Edits to an antibody Fv against a Streptomyces helix-turn-helix protein

The target was a helix-turn-helix domain-containing protein from Streptomyces: MAIASLSPAGPVDDLVTIDEALAFLDQSGHGVSKTTLNRWIARHHIAVTRRGRKNRVSMSDLLIAQRDEMDRMTAG

Starting Fv, with VH and VL each numbered sequentially: VH: DVKLQESGGGLVQPGGSLKLSCAASGFTVSSYDMSWVRQTPEKRLEWVAYIRSGSSVTYYPDTVKGRFTISRDNAKNTLYLQMNSLKEDTAMYYCARALITDRPIHFMGVWGAGTTVTVSS VL: DIQMTQSPSSLSASLGGKVTITCKASQDVFKLFAWYQHKPGKGPRLLIHYGSTLQPGIPSRFSGSGSGRDYSFSISNLEPEDIATYYCLQDVFSQTFGGGTKLEIK

A model of the two together, with the target as the first chain:
């Protein structure tokens, strides 16, 4: 099975706002700044969906990106 | 055609050491995230080591950190688990390969049949 | 760490019947969730990943559903080969398996 590299945003139940993602990461002990999270979105080519007045991204894509970013820090 | 075969299990005394091997065939070990997962006598499954594809980055849970070391030998297409200072580590140890190569999604899709480690005085 | 509460720990069912196993996570796991089958003498076998996606080669009588913290796994038309222990797994920050469900068929 292959996962498409860059695709439209995932299922609706997977989309979160940037603030929701920040809150989840912080609550889970993995908090980062908004600047850092936006850098991850850009670096990992995470699709951004505008709905209403707010940008939304797949939370599973963010968590996978967070894993890669932790790998980069650990390799240092 | 993709297979993993663990070896090196056995009986060992508390405080002892053991090195497990996992021979891979049908794929290149360095191309996939690889892990060791164990099943305790209580039938719990526990992740114990993880190594990133294409790098030396490794991760361990606190229960084994400092005692276990995962590594691979790309020339032999083999994954290893060095286990030191053995204590409550009796289990069946499985070698596992991630499902895909291009993202770090850690659903393990290929597993060996396991090798048994018994820590007993 | 995210805790996984898997229920029931064991169950017994009739051939041709249906069973449902549940897992509840202590936090949202956002589809980073899988179901495994484990039989004695063999390695675990991935059945369902990404919450509900069936692995190639797994019969359609196996199914998974759920979102957020609550996930269910069902087997319909039970066959003798389904005797196994089943585990859920979350993989959000680190891997945590549920405690397992031993299925017997009477």
């Amino acid at each position: 099975m292959a996962i498409a590299s860059l695709s439209p945003a995932g299922p609706v139940d997977d989309l979160v706002t940037i603030d929701e993602a920040l809150a989840f990461l912080d609550q889970s002990g993995h908090g980062v700044s908004k600047t850092t999270l936006n850098r991850w979105i850009a670096r990992h080519h995470i699709a951004v969906t505008r709905r209403g007045r707010k940008n939304r991204v797949s939370m599973s894509d963010l968590l996978i990106a967070q894993r890669d970013e932790m790998d980069r820090m650990t390799a240092g | 055609d993709v297979k993993l075969q663990e070896s090196g299990g056995g009986l060992v005394q508390p405080g002892g050491s053991l090195k497990l091997s996992c021979a891979a065939s049908g794929f290149t070990v360095s191309s996939y995230d690889m892990s060791w997962v164990r099943q305790t006598p209580e039938k719990r499954l526990e992740w114990v080591a993880y190594i990133r594809s294409g790098s030396s980055v490794t991760y361990y849970p606190d229960t084994v950190k400092g005692r276990f070391t995962i590594s691979r030998d790309n020339a032999k297409n083999t994954l290893y688990l060095q286990m030191n200072s053995l204590k409550e580590d009796t289990a069946m140890y499985y070698c596992a390969r991630a499902l895909i190569t291009d993202r770090p999604i850690h659903f393990m899709g290929v597993w060996g049949a396991g090798t048994t480690v018994t820590v007993s005085s | 760490d995210i805790q996984m509460t898997q229920s029931p720990s064991s169950l017994s069912a009739s051939l041709g019947g249906k069973v449902t196993i549940t897992c509840k996570a202590s936090q949202d796991v956002f589809k980073l969730f899988a179901w495994y089958q484990h039989k004695p003498g063999k390695g675990p076998r991935l059945l369902i990943h990404y919450g509900s996606t069936l692995q190639p080669g797994i019969p359609s009588r196996f199914s998974g559903s759920g979102s957020g913290r609550d996930y269910s796994f069902s087997i319909s038309n039970l066959e003798p080969e389904d005797i196994a222990t089943y585990y859920c797994l979350q993989d959000v920050f680190s891997q945590t398996f549920g405690g397992g469900t031993k299925l017997e068929i009477k």

All structures and effects on binding described here came from computational prediction, with nothing measured at the bench.

1. Mutant VH V57Y, modelled against the target, showed essentially no change in affinity. VH Val57 had rested against target Asp71, Thr74 and Ala75, and tyrosine kept the first two. The pose shifted, separating VH Tyr59 from target Asp71 while VL Gln27 reached target Phe24 and VL Lys31 formed a salt bridge with target Asp13. These changes may have cancelled out. The starting design remained the current lead.

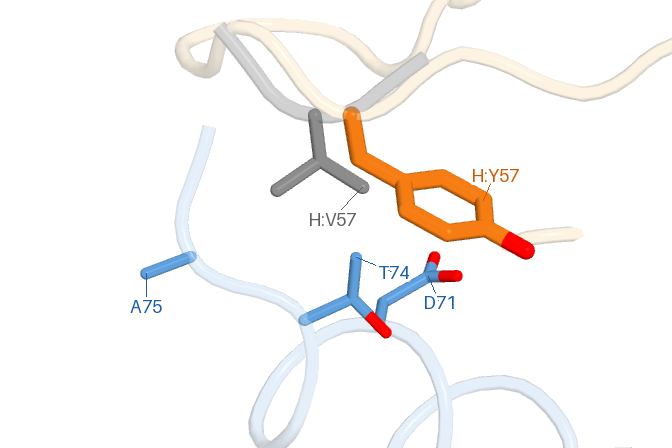
VH V57Y beside target Asp71, Thr74 and Ala75, with the old side chain gray, the new one orange and target residues blue. Each close-up shows one of several predicted models, with close polar atoms joined by dashes; a bond that most other predictions lack is treated as absent in the text.

2. VH I100T + VH R103Y + VH I105E + VL D91V was a large loss for predicted binding. In the current lead, VH Arg103 and VL Asp91 formed salt bridges with target Asp61 and Arg67 respectively, VH Ile105 lay against target Ile64, and VH Ile100 made no lasting contact. The mutant could not be placed reliably. Removing two charge pairs and putting a carboxylate beside a hydrophobic residue were plausible causes, though no single edit could be blamed.

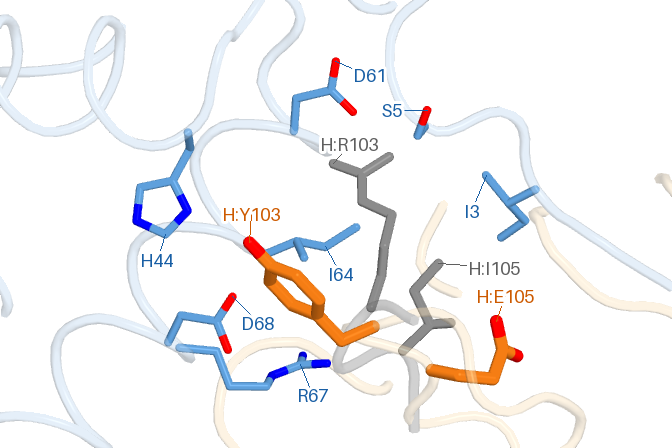
VH R103Y + VH I105E overlaid on the earlier pose, near target Asp61, Ile64, Arg67 and Asp68.

3. With VH L99K + VL D28G + VL F30W + VL V92Q, predicted binding went down. VL Phe30 had covered target Phe24, Met59 and Leu63, and VL Val92 had shared the contact with that leucine, while the other two positions had little or no contact. The mutant's pose was uncertain, so disruption of this hydrophobic patch by a larger ring and a polar amide was only a possibility.

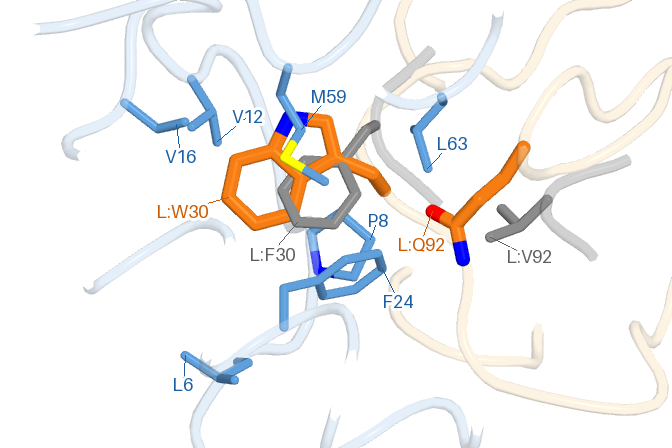
VL F30W + VL V92Q with target residues including Phe24, Met59 and Leu63.

4. Introduced into the current lead, VH H106W produced no net change in computed binding. Histidine had leaned on target Arg67, whereas tryptophan only grazed it, and VH Tyr59 lost its hydrogen bond to the backbone of target Asp71. The larger ring appeared tolerated but was not kept.

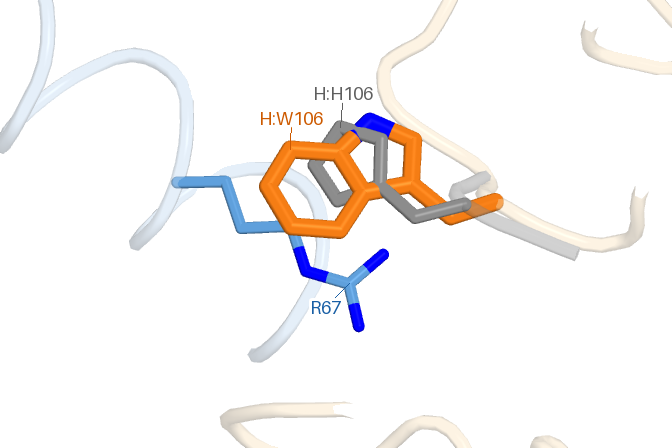
VH H106W beside target Arg67.

5. Mutant VL G51L showed a large gain in predicted affinity. Glycine at this CDR-L2 position had made no stable contact, but leucine reached target Val12 in a loop. VL Phe30 also picked up target Asp14, and VL Lys31 gained hydrogen bonds to target Ser60 and the backbone of target Val12, although VH Val57 and Tyr59 each lost a contact with target Asp71. The new hydrophobic side chain probably helped seat VL against the loop. This mutant became the current lead.

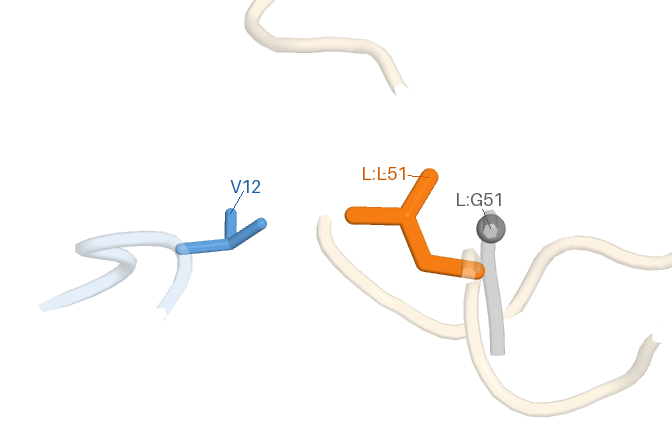
VL G51L beside target Val12.

6. VL V92W was a large loss for modelled binding. In the current lead, this CDR-L3 valine fitted against target Phe24 and Leu63. Tryptophan kept only the latter, with a backbone hydrogen bond to target Arg67, and the pose moved. VH His106 parted from target Arg67, VL Gln27 from target Ser28, and VL Phe30 from target Leu63, suggesting that the indole was too bulky for the site.

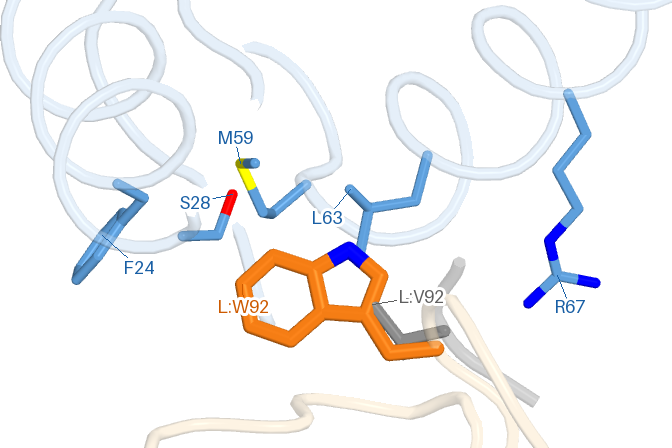
VL V92W among target Phe24, Ser28, Met59, Leu63 and Arg67.

7. With VL D28P, predicted binding went up. The CDR-L1 aspartate had only brushed target Phe24, whereas proline settled against it. A nonpolar ring likely suited that aromatic surface better than a charge and may also have stiffened the loop. Although VL Lys31 lost its hydrogen bond to the backbone of target Val12, the edit joined VL G51L in the current lead.

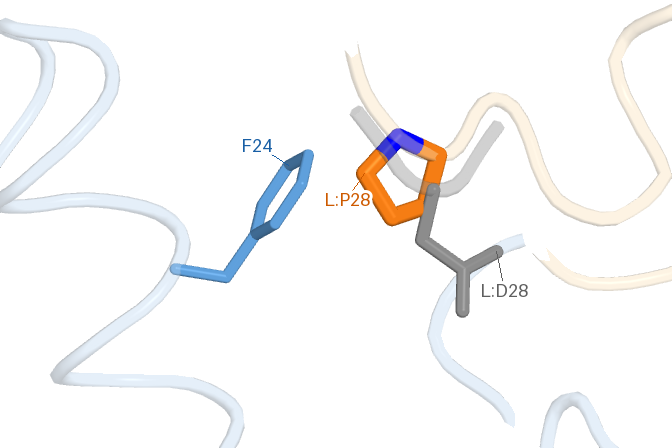
VL D28P beside target Phe24.

8. Placed in the current lead, VH H106S produced a loss in computed binding. Serine scarcely reached target Arg67, against which histidine had packed. Tryptophan had loosened the same contact without penalty, so that contact alone did not explain the result. Side-chain bulk may have helped support CDR-H3.

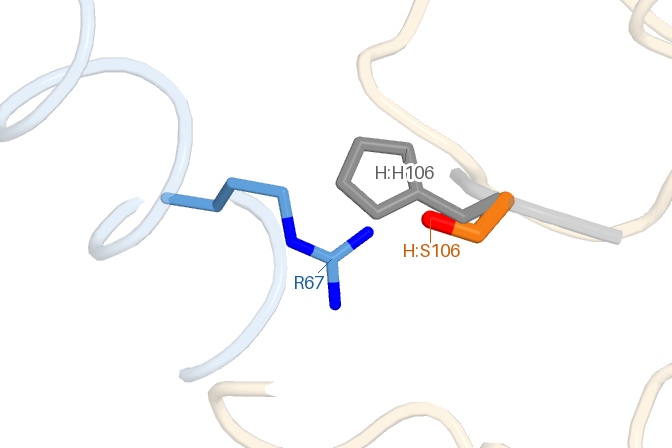
VH H106S beside target Arg67.

9. Mutant VL L32F showed a large loss in predicted affinity. The CDR-L1 leucine had sat on target Leu63 and Ile64, and phenylalanine touched target Ser60 and Arg67 as well. However, VL Lys31 lost its contacts with target Asp14 and Ser60, and VL Tyr50 also left that serine. The rigid ring seemed to gain its extra contacts by displacing its neighbours.

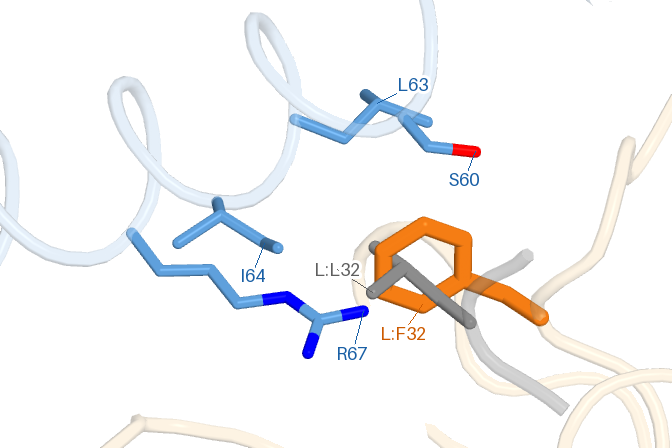
VL L32F among target Ser60, Leu63, Ile64 and Arg67.

10. VH H106V + VL P28D + VL F33L + VL L51G was a large loss for predicted binding. It reversed both accepted edits, removing the proline on target Phe24 and the leucine that by then only skimmed target Val12. It also replaced the histidine on target Arg67, while VL Phe33 had no regular contact. No dependable pose emerged. The reversions were likely contributors, but their share could not be separated.

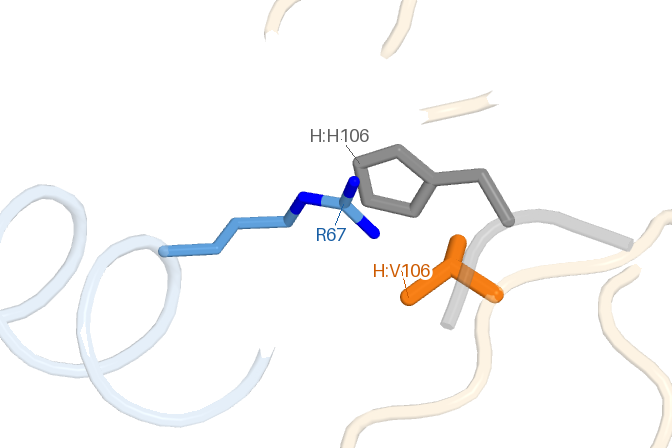
VH H106V overlaid on the earlier pose, beside target Arg67.

11. With VH P104S + VH H106I + VL P28D + VL L51G, modelled binding fell sharply. VH Pro104 had nestled among target Ile64, Arg67 and Asp68, with a backbone hydrogen bond to the arginine, and serine held none of these. VH Ile106 contacted target Ile64 and Arg67, but VH Ile105 came off the former. The VL reversions also weakened contact with target Phe24 and Val12, so the damage may have come from both chains.

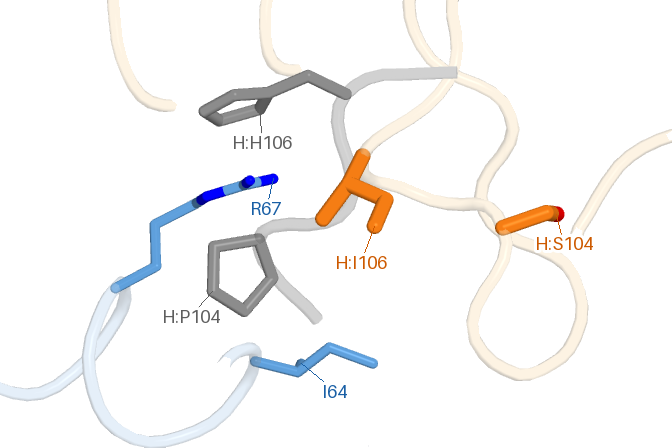
VH P104S + VH H106I near target Ile64 and Arg67, with the old binder overlaid on the new pose.

12. Introduced into the current lead, VH P104S + VH H106M + VL S52K + VL F93I produced a loss in predicted binding. This time VH Ser104 stayed on target Arg67 and hydrogen-bonded to target Asp68. VH Met106 also kept the arginine contact, and VL position 52 stayed off the target. VL Phe93 had spanned target Phe24, Leu25, Ser28, His30, Leu63 and Gln66, of which isoleucine retained only His30. That was the most visible change, though its effect was not isolated.

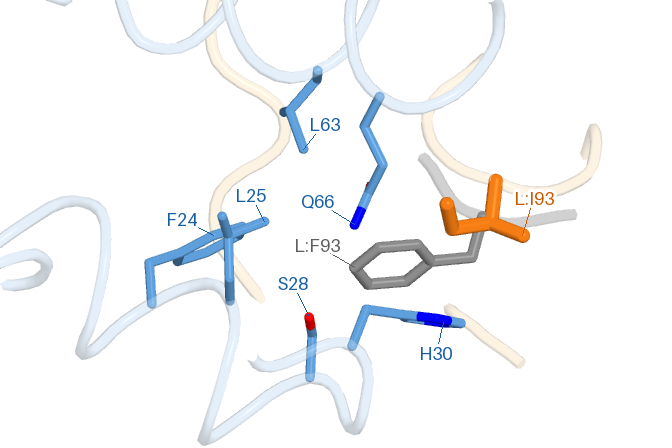
VL F93I among target Phe24, Leu25, Ser28, His30, Leu63 and Gln66.

13. Mutant VL F93L showed a loss in computed affinity. Leucine kept target His30 and Gln66 but exchanged target Phe24, Leu25, Ser28 and Leu63 for Arg67 and Met70. VL Gln27 also lost its hydrogen bond to target Ser28. Hydrophobicity alone appeared insufficient in a pocket that a broad, flat ring could span.

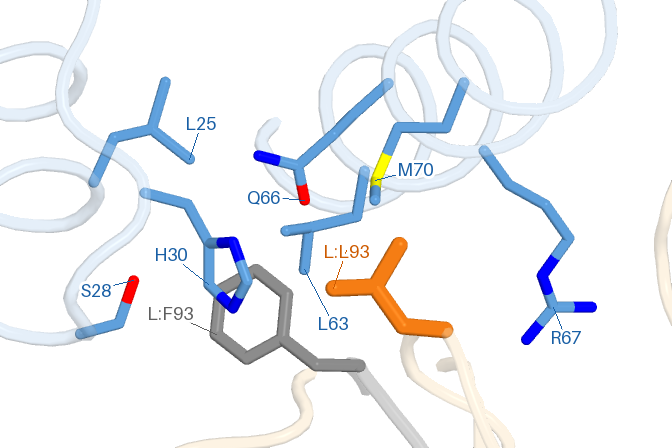
VL F93L with target residues including His30, Gln66, Arg67 and Met70.

14. VH S30N + VH H106R + VL F93Y + VL Q95M was a gain for predicted binding. VL Tyr93 kept a ring against target Ser28, His30 and Leu63, gave up target Phe24 and Leu25, and added hydrogen bonds to target Ser28 and Gln66, while VL Gln27 lost its bond to that serine. VH Arg106 lay against target Arg67 despite their like charges. Neither of the other positions engaged the target before or after. The tyrosine hydroxyl offered a plausible explanation, but no edit could be credited alone. All four passed into the current lead.

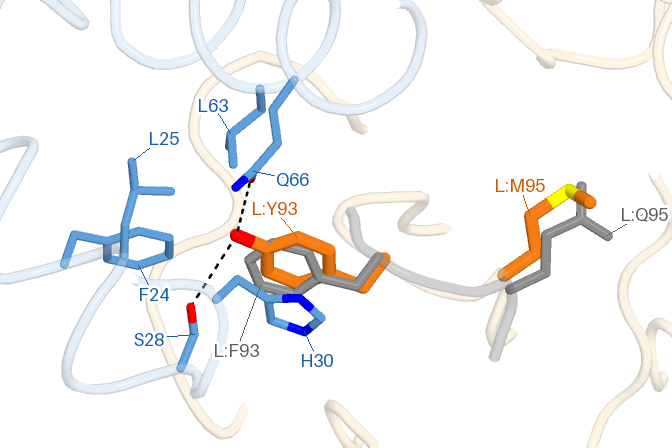
VL F93Y + VL Q95M with target residues including Ser28, His30, Leu63 and Gln66.

15. With VH P104T, predicted binding went down. Threonine made only glancing contact with target Ile64 and Arg67, losing proline's close fit to them and to target Asp68, along with the backbone hydrogen bond to the arginine. Proline probably both supplied a packing surface and held CDR-H3 in a shape suited to the target helix.

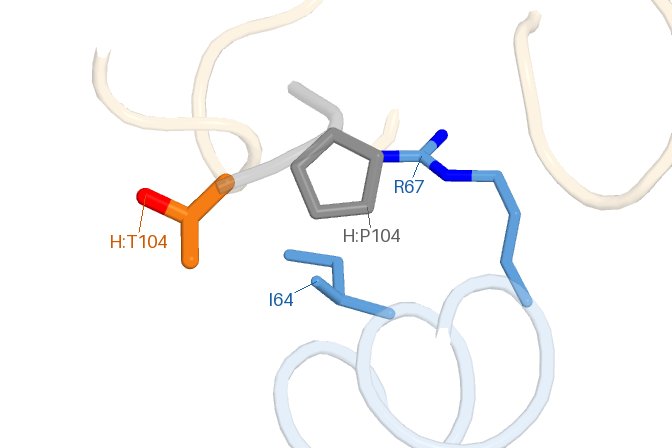
VH P104T near target Ile64 and Arg67, with the old binder overlaid on the new pose.

16. Added to the current lead, VH S55A + VH Y59F + VL F30N + VL L32R produced a large loss in modelled binding. VH Ser55 had no persistent contact, but VH Tyr59 had hydrogen-bonded to target Asp71. VL Phe30 and Leu32 had together covered target Phe24, Met59, Leu63 and Ile64, a nonpolar surface likely to disfavor asparagine and arginine. Without a trustworthy pose, the cause remained uncertain.

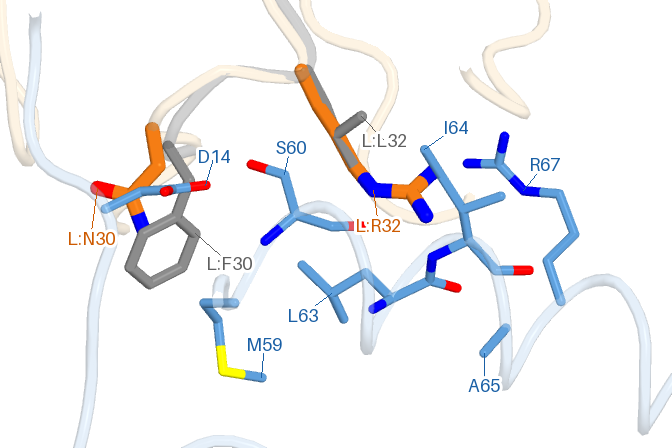
VL F30N + VL L32R overlaid on the earlier pose, near target Asp14, Met59, Ser60, Leu63 and Ile64.

17. Mutant VH R106I showed a loss in predicted affinity. Isoleucine still touched target Arg67 and removed the pairing of like charges, so the contacts did not explain the decline. Arginine side chains can stack on one another, which a short, branched hydrocarbon may have failed to replace.

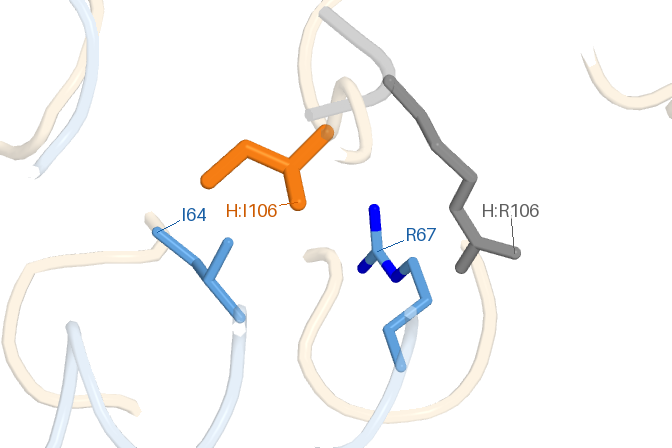
VH R106I beside target Ile64 and Arg67.

18. VL K31F was predicted to be binding-neutral. Phenylalanine preserved the lysine's contact with target Asp14 and its backbone hydrogen bond to target Ser60, and also reached target Val12. The extra nonpolar contact may have been offset by losing a positive charge near an acidic loop. The edit was not carried forward.

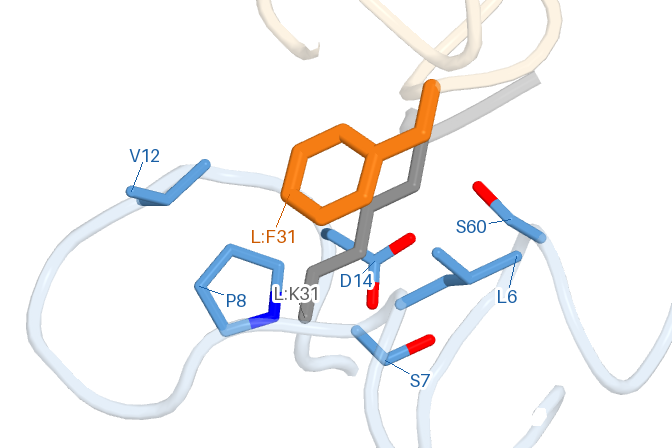
VL K31F with target residues including Val12, Asp14 and Ser60.

The best design overall was mutant 14, carrying VH S30N + VH H106R + VL D28P + VL G51L + VL F93Y + VL Q95M. Its interface was modelled with confidence, and its predicted binding was far better than that of the starting Fv.

Final sequence: VH: DVKLQESGGGLVQPGGSLKLSCAASGFTVNSYDMSWVRQTPEKRLEWVAYIRSGSSVTYYPDTVKGRFTISRDNAKNTLYLQMNSLKEDTAMYYCARALITDRPIRFMGVWGAGTTVTVSS VL: DIQMTQSPSSLSASLGGKVTITCKASQPVFKLFAWYQHKPGKGPRLLIHYLSTLQPGIPSRFSGSGSGRDYSFSISNLEPEDIATYYCLQDVYSMTFGGGTKLEIK

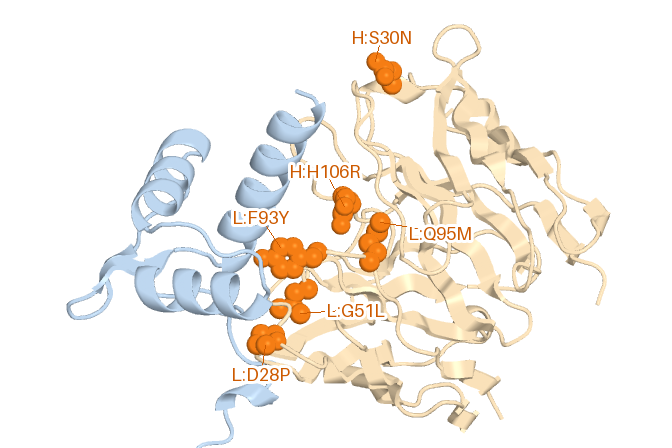
The final complex, with the target pale blue, the binder pale orange and side chains that differ from the start as orange spheres.

On the VL side, the predictions favored closely fitted nonpolar side chains: Leu51 toward target Val12, Pro28 on target Phe24, and Phe30, Leu32 and Val92 around target Leu63. They preferred an aromatic ring at VL position 93, where tyrosine could also hydrogen-bond to target Ser28 and Gln66. In VH, they favored Pro104 against target Ile64 and Arg67 and, at position 106, arginine over isoleucine and histidine over serine.

The favored models also retained VH Ile105 on target Ile64, VH Tyr59 on target Asp71, and salt bridges from VH Arg52 to target Asp68 and Asp71, VH Arg103 to target Asp61, and VL Asp91 to target Arg67, although none was tested alone. The predictions argued against bulky aromatics at VL positions 32 and 92, aliphatic replacements at VL position 93, and loss of VH Pro104. More tentatively, since the evidence came from combined edits, they disfavored polar or charged side chains over the target's hydrophobic patch.